The site on this target, a DUF4296 domain-containing protein from Bacteroidota, is mostly helical and mixes hydrophobic side chains with arginines and lysines. The problem for the binder, an antibody Fv, is to cover such a surface without burying charges that have no partner. All structures here are computed, and so is every gain, loss or tie in binding.

Target sequence: MSFFKRIFLFLVFFGGTVGAFSQAEKTPKMHDIFLAFIQKKLALNPQESGRMRPLVIRYFNETRKIHQNFTDPLIREQQKIDLKIRYRNLFSPIIGKDRSNRFFAEEQLFRKRVREELRQRKKV

Starting Fv: VH: QVQLVQSGAEVKKPGASVKVSCRASGYTFPWANIHWVRQAPGQGLEWMGWSGLSSGETNYTQKFQGRVTLTTDTSINTAYMELSRLRPDDTAVYYCARSYWFFDIPLELDPWGQGTLVTVSS VL: QSVLTQPPSASGSPGQSVTISCTGTSNDVGSYNDVSWYQHHPGKAPKLMIYEASTRDSGVPDRFSGSKSGNTASLTVSGLQAEDEADYYCNSYLNIDYAVFGGGTKLTVL

In silico complex, binder last:
């Protein structure tokens, strides 16, 4: 069972012991889904995960602002690259240089997996 | 399996308002937006805006700012488009369509509702 | 803002191939995301044909194909059949908040 399908089943059943995600939220937080994914992919321990969480939330919020504020594709990519470099520097003291570089590749993989899962749900 | 079912055709006079409903049957998913698209006679598809089924967030083109109100009732999986101060050139078929939305990645528009003809004439 | 430009019409005889273009800005055809293609027969709901520039939706015949090169996306209909006579629209997002349709292309089967 895919990671996304497990999250969906939790939401549907309200089967509510401690899971990776809050059961009380009006809309599932995309950051929490990603944090569970990245924790597994980068083998983050609980202390690392806790320290990464606020940085990851800010990273996604700033990414969203870039996508809202910049319609020129080249300027948008420049802004996104600058943001990634800044957050790589913030991640490195927490998770090390190797995992900080891998973070962005894992982000791309996660985005691809979510699109595939949502499309499978369309067909059901 | 999933269908978007829209309310029936409407005839309105200039200056009135119309409220079109779009009910999603067979499914609810928290990351869906409902888009509204119209087609006037002899014209192409014109995107109007979207609303989030769960979030209540809305966005409209500037052309419709101040005249369009997009709302949702999540208890019955229904989105509404209300257009006020109607003019004869608002005569069109109004469609709703679903887009799954995750983070900053929209998916394509699928499925579409059957369309609602709104006729504005004096 | 990106504007998607399509030819207003295209035509072909049964069995031939027809290509419909969708041209964006000088940098990329899809300003924010890849182009999708919709078929619209009068009196029916629009139908998704192609997404992510080149991927056919489930149940779409393989005679429909999509491609992209630079700032132009293309929809190609090979083996043209009478039921392919319809309006065809490309669509993309300008940014996270706003989407746009091309002007549409009326495909006539002669």

Numbering runs sequentially along each chain. Binder residues are marked heavy or light, and all others belong to the target. Each candidate is built on the baseline, the best design so far, and compared with it.

## Candidate 1

Under heavy W31→F, heavy F102→V and light I96→L, predicted affinity moves upward. In CDR-H1, heavy F31 gives up the tryptophan's hydrogen bond to the P28 backbone, but keeps M30 and I33 and adds F8, V12 and K29. In CDR-H3, heavy V102 leaves M30 and F110, stays on V114 and makes a backbone hydrogen bond to R111. Light L96 retains only H67. The smaller heavy side chains may fit better, though no substitution can be credited alone. All three enter the baseline.

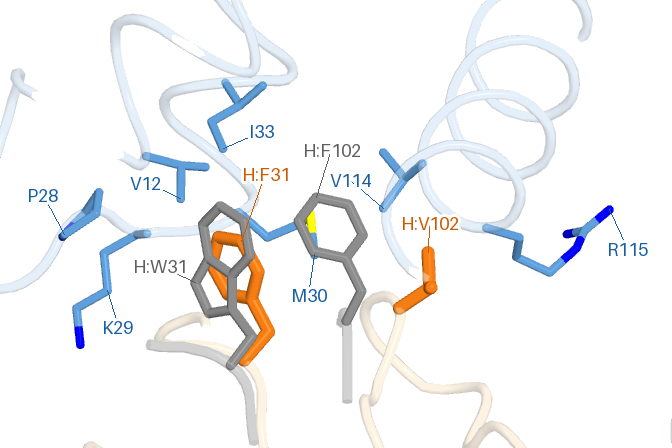
Heavy W31→F and F102→V near target V12, M30, I33 and V114, with old side chains gray, new ones orange and target residues blue. Each close-up shows one of several predicted models, with close polar atoms joined by dashes; only those that persist from model to model count as bonds in the text.

## Candidate 2

It would seem that heavy F29→R with light N27→V and N95→D leaves predicted affinity far lower. The model finds no reliable placement for the Fv, so the new contacts are unknown. In the baseline, heavy F29 lies against V12, L118 and R121, light N27 grazes T71 and P73, and light N95 hydrogen-bonds to R76. An arginine among hydrophobic residues and beside another arginine is a plausible cause.

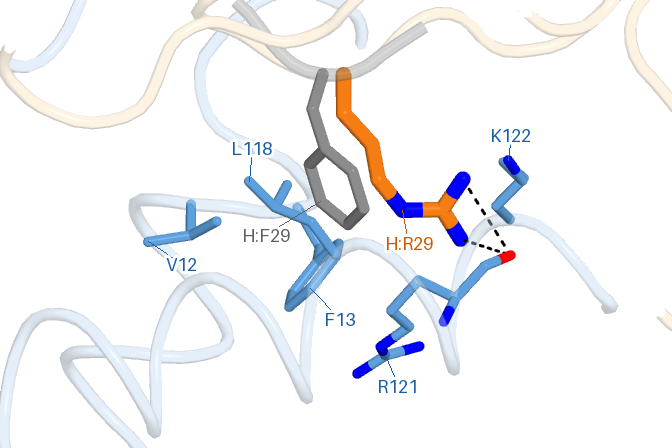
Heavy F29→R with target V12, F13, L118, R121 and K122.

## Candidate 3

Once heavy I105→E is made, the modelled interaction with the target is strengthened. The CDR-H3 isoleucine only brushes R111, whereas the glutamate forms a salt bridge with R115. An underused hydrophobic group beside basic residues becomes a charge partner, which probably explains the gain. Light L96 also regains R64 and Q68. The substitution is carried forward.

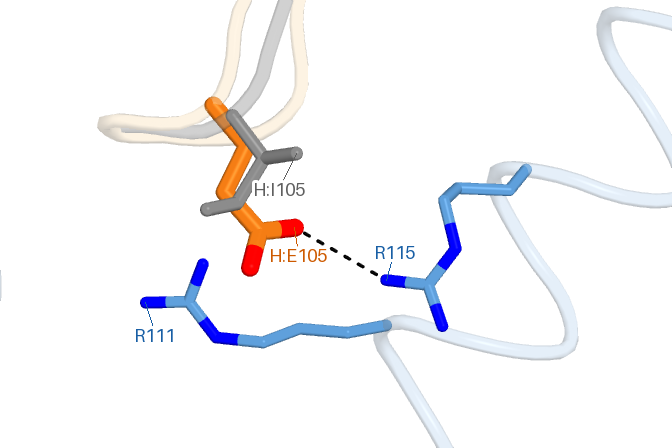
Heavy I105→E with target R111 and R115.

## Candidate 4

The form carrying heavy Y100→E, light S31→D and light D97→N is predicted to grip the target about as tightly as the baseline. Heavy position 100 rests on L118 either way, and light position 31 stays out of steady contact. Light N97 touches Q68 without the aspartate's hydrogen bond, and light E52 loses its salt bridge to R115. Extra negative charge brings no evident benefit here, and the baseline stands.

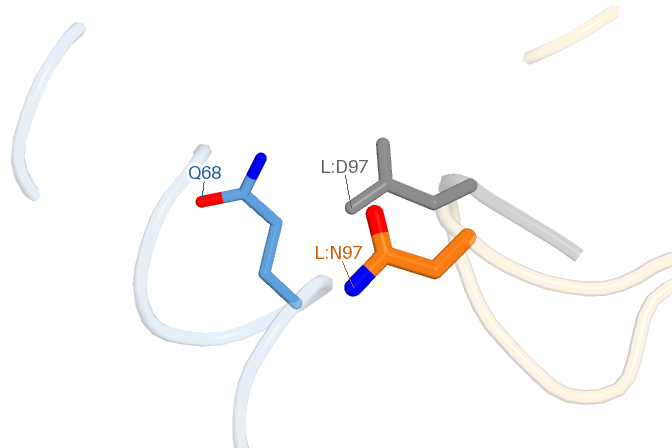
Light D97→N with target Q68.

## Candidate 5

With heavy L107→T, the binder is expected to bind much less readily. The CDR-H3 leucine lies against R115, which threonine scarcely reaches, and neighboring heavy E108 loses its salt bridge to K122. Arginine has a nonpolar stem as well as a charged tip, and a short, polar side chain probably covers that stem poorly. Leucine stays.

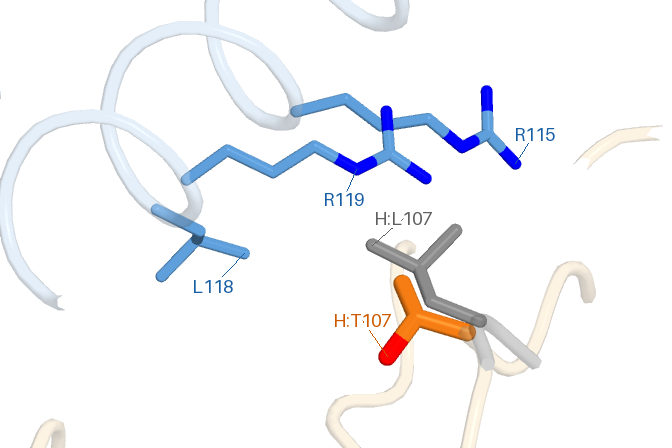
Heavy L107→T with target R115, L118 and R119.

## Candidate 6

Under heavy F103→M, light Y32→L and light N33→D, computed affinity moves sharply downward. Heavy F103 sits among M30, H31, F34, F60, F110 and R111, and methionine loses H31 and F34. Neither light position holds a steady contact before or after. That points to the loss of a flat ring from an aromatic pocket, although the substitution is not tested alone.

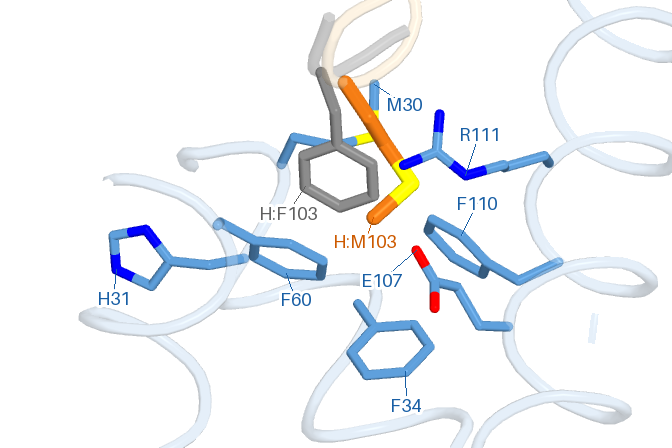
Heavy F103→M with target M30, H31, F34, F60, F110 and R111.

## Candidate 7

It would seem that heavy D104→E with light S31→Q and N33→R leaves predicted affinity higher. Heavy E104 keeps the aspartate's contacts with T63, R64 and H67 and its salt bridge to R111, but loses the one to K80. Light Q31 just reaches T71, and light R33 has no steady partner.

The substituted residues' own contacts do not explain the gain. It may come from adjustments nearby: heavy W101 now meets M30, heavy V102 meets R115, and light D97 pairs with R64. All three substitutions join the baseline.

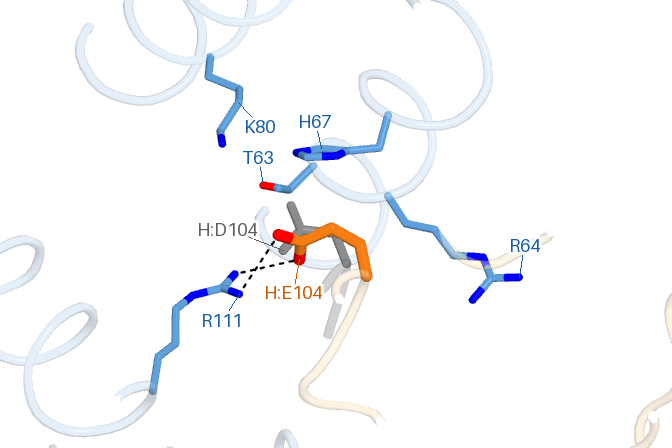
Heavy D104→E with target T63, R64, H67, K80 and R111.

## Candidate 8

Once heavy P30→D, F103→M and E108→Q are made, the predicted interaction is severely undermined, and no dependable binding geometry emerges. In the baseline, heavy P30 lies against V12, T27 and P28, heavy F103 fills the aromatic pocket, and heavy E108 pairs with R119 and K122. The candidate puts a charge beside a valine, removes a ring and neutralizes an acid, and any of these could contribute.

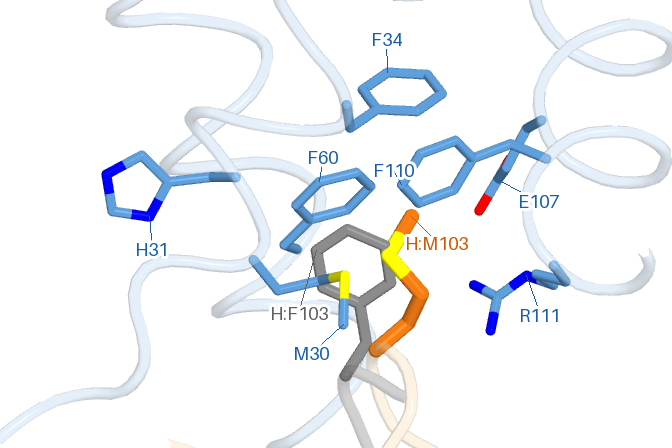
Heavy F103→M with target M30, H31, F60, F110 and R111.

## Candidate 9

The form with heavy E108→D, light V29→N and light D97→N grips the target far less tightly in the model. Heavy D108 still pairs with R119 and K122, and light N29 gains contact with P73. Light N97, however, loses the salt bridge to R64 and the hydrogen bond to Q68. That substitution is tolerated in candidate 4, whose baseline lacks the R64 bridge, so any cost seems to depend on context. The shorter acid at heavy 108 may also pull on CDR-H3, where heavy F103 loses H31.

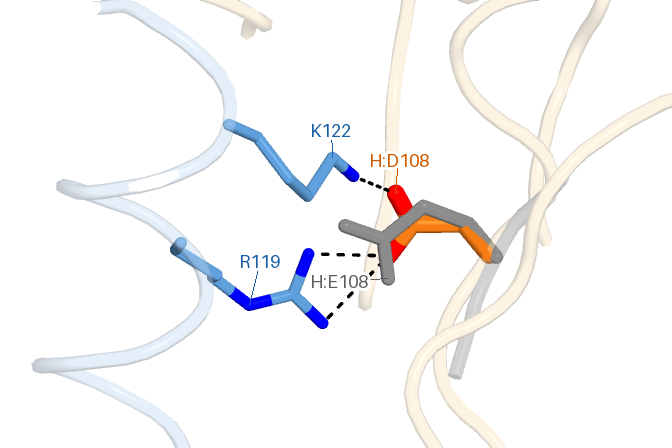
Heavy E108→D with target R119 and K122.

## Candidate 10

Given heavy P30→R, Y100→R and V102→L, the binder is predicted to bind much less readily, and its position on the target becomes uncertain. The original residues contact V12, T27 and P28 (heavy 30), L118 (heavy 100), and R111, V114 and R115 (heavy 102). The added arginines may be repelled by this basic surface, and the larger leucine may crowd it.

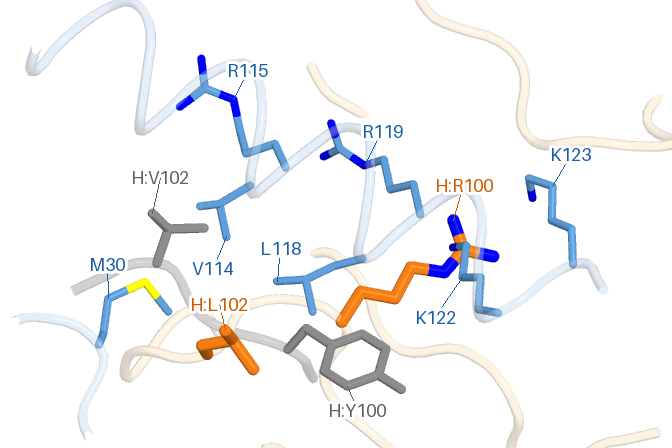
Heavy V102→L and Y100→R, laid onto the earlier design's pose, with target V114, R115, L118, R119 and K122.

## Candidate 11

Under heavy F29→W, heavy E105→D and light D97→E, predicted affinity moves downward. Heavy W29 keeps F8 and V12 but loses L118 and R121. Heavy D105 pairs with R111 but no longer with R115, and light E97 keeps its hydrogen bond to Q68 while losing the R64 salt bridge. Each substitution preserves chemical class yet sheds contacts, which suggests that size and reach matter too.

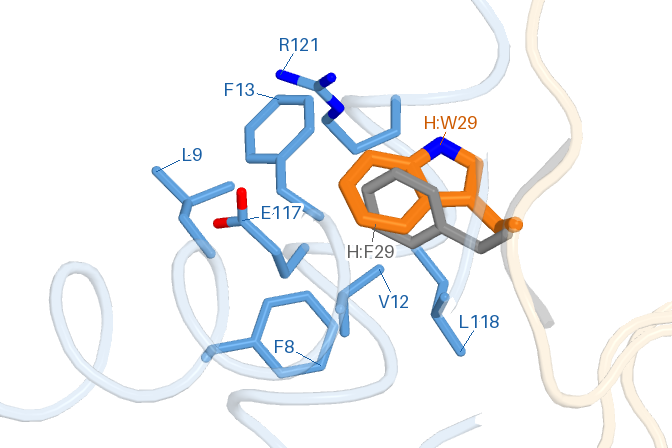
Heavy F29→W with target F8, V12, L118 and R121.

## Candidate 12

It would seem that heavy F31→V leaves computed affinity far lower. Phenylalanine spans F8, V12, P28, M30 and I33. Valine keeps only M30 and picks up L118, while heavy P30 comes away from P28 and heavy W101 from M30. This lone substitution suggests that hydrophobicity is not enough here, and that the side chain must be large enough to span the patch.

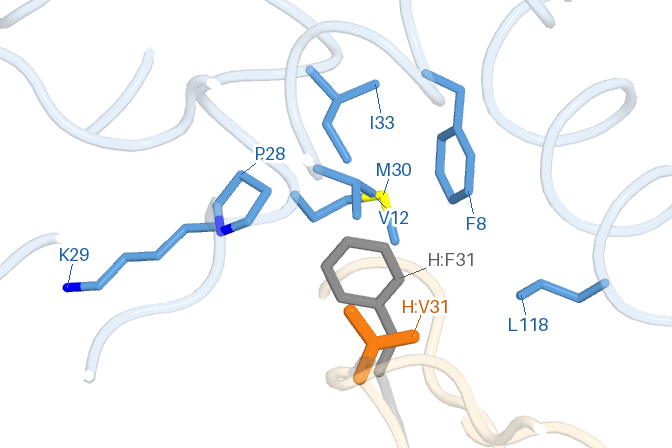
Heavy F31→V with target F8, V12, P28, M30, I33 and L118.

## Candidate 13

Once heavy F29→H, L107→Y and D110→G are made, the modelled interaction is greatly undermined. Of the phenylalanine's partners F8, V12, L118 and R121, heavy H29 retains only L118. Heavy Y107 leaves R115 and R119 for L118, and heavy G110 gives up the salt bridge to K122. The Fv shifts on the target, perhaps because nonpolar and ionic anchors are disturbed together.

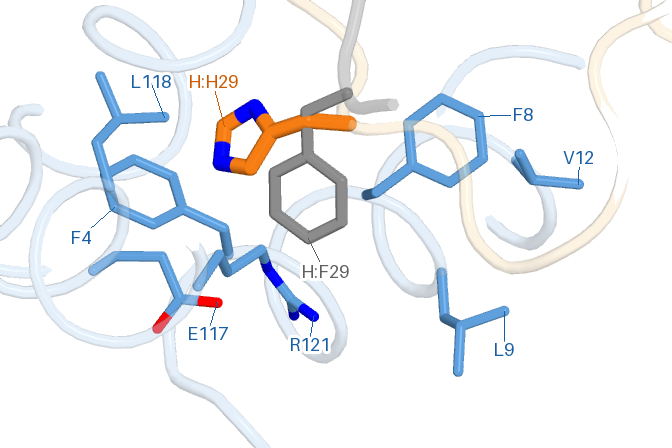
Heavy F29→H with target F8, V12, L118 and R121.

## Candidate 14

The form with heavy Y27→F, heavy F31→Y and light S58→Q is expected to grip the target less tightly. Heavy 27 stays on F13 and light 58 on K123. Heavy Y31 hydrogen-bonds to the P28 backbone, as the starting tryptophan does, and lies along T27, P28 and K29, away from F8, V12, M30 and I33. The hydrogen bond appears to be poor compensation for that nonpolar contact.

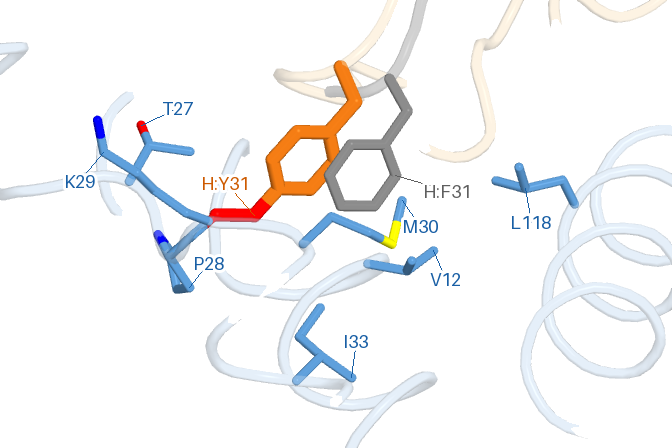
Heavy F31→Y with target V12, T27, P28, K29, M30 and I33.

## Candidate 15

With heavy P30→L, Y100→F and E105→W, the binder is predicted to bind much less readily. Heavy L30 keeps T27 but trades V12 and P28 for L11, and heavy F29 and F31 both lose F8. Heavy F100 remains on L118. Heavy W105 touches H67 and forfeits the salt bridges to R111 and R115. Losing that acid probably hurts, in line with candidate 3, and proline may be needed to shape CDR-H1.

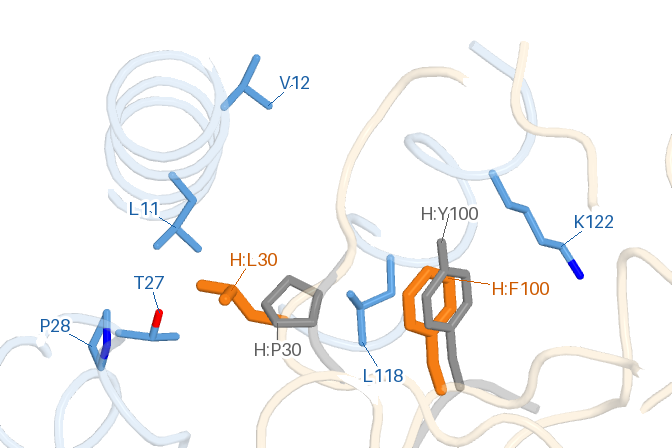
Heavy P30→L and Y100→F with target L11, V12, T27, P28 and L118.

## Candidate 16

Under heavy Y27→W, F31→L and F103→W, predicted affinity moves steeply downward. Heavy W27 stays on F13, and heavy W103 remains in the pocket but loses H31. Heavy L31 only skims K29 and M30, leaving the rest of the phenylalanine's patch. Given the result with valine, heavy position 31 is the likeliest cause.

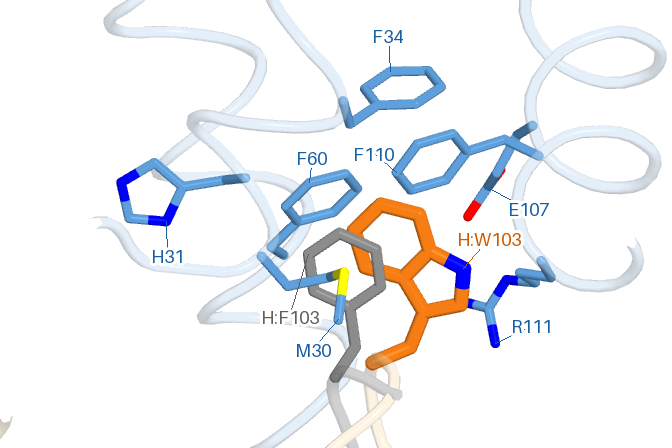
Heavy F103→W with target M30, H31, F60, F110 and R111.

## The resulting design

Candidate 7 is the best design overall. It carries heavy W31→F, F102→V, D104→E and I105→E, with light S31→Q, N33→R and I96→L. It is predicted to bind far better than the starting Fv, and its interface is modelled with confidence.

Final Fv: VH: QVQLVQSGAEVKKPGASVKVSCRASGYTFPFANIHWVRQAPGQGLEWMGWSGLSSGETNYTQKFQGRVTLTTDTSINTAYMELSRLRPDDTAVYYCARSYWVFEEPLELDPWGQGTLVTVSS VL: QSVLTQPPSASGSPGQSVTISCTGTSNDVGQYRDVSWYQHHPGKAPKLMIYEASTRDSGVPDRFSGSKSGNTASLTVSGLQAEDEADYYCNSYLNLDYAVFGGGTKLTVL

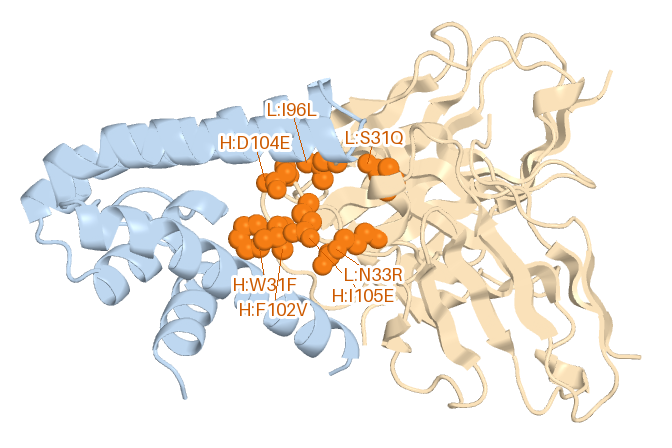
The final complex, with the target pale blue, the binder pale orange and side chains that differ from the start as orange spheres.

## What the target wants

The predictions favor phenylalanine on the hydrophobic surfaces: heavy F29 and F31 over the patch around F8 and V12, with heavy P30 between them, and heavy F103 in the pocket of M30, H31, F60 and F110. On the basic helix from R111 to K122, they favor acids at heavy 104, 105, 108 and 110, with heavy V102 and L107 supplying nonpolar contact. Light E52 adds a salt bridge to R119, and light D97 one to R64.

The firmest evidence comes from single substitutions, which support phenylalanine at heavy 31, glutamate at heavy 105 and leucine at heavy 107. The other preferences rest on grouped changes or modelled contacts. The predictions argue against shrinking heavy 31 or 107 and, less directly, against replacing the phenylalanines even with other aromatics, adding arginine to the heavy loops, shortening or removing paired acids, and trading nonpolar contact for a backbone hydrogen bond.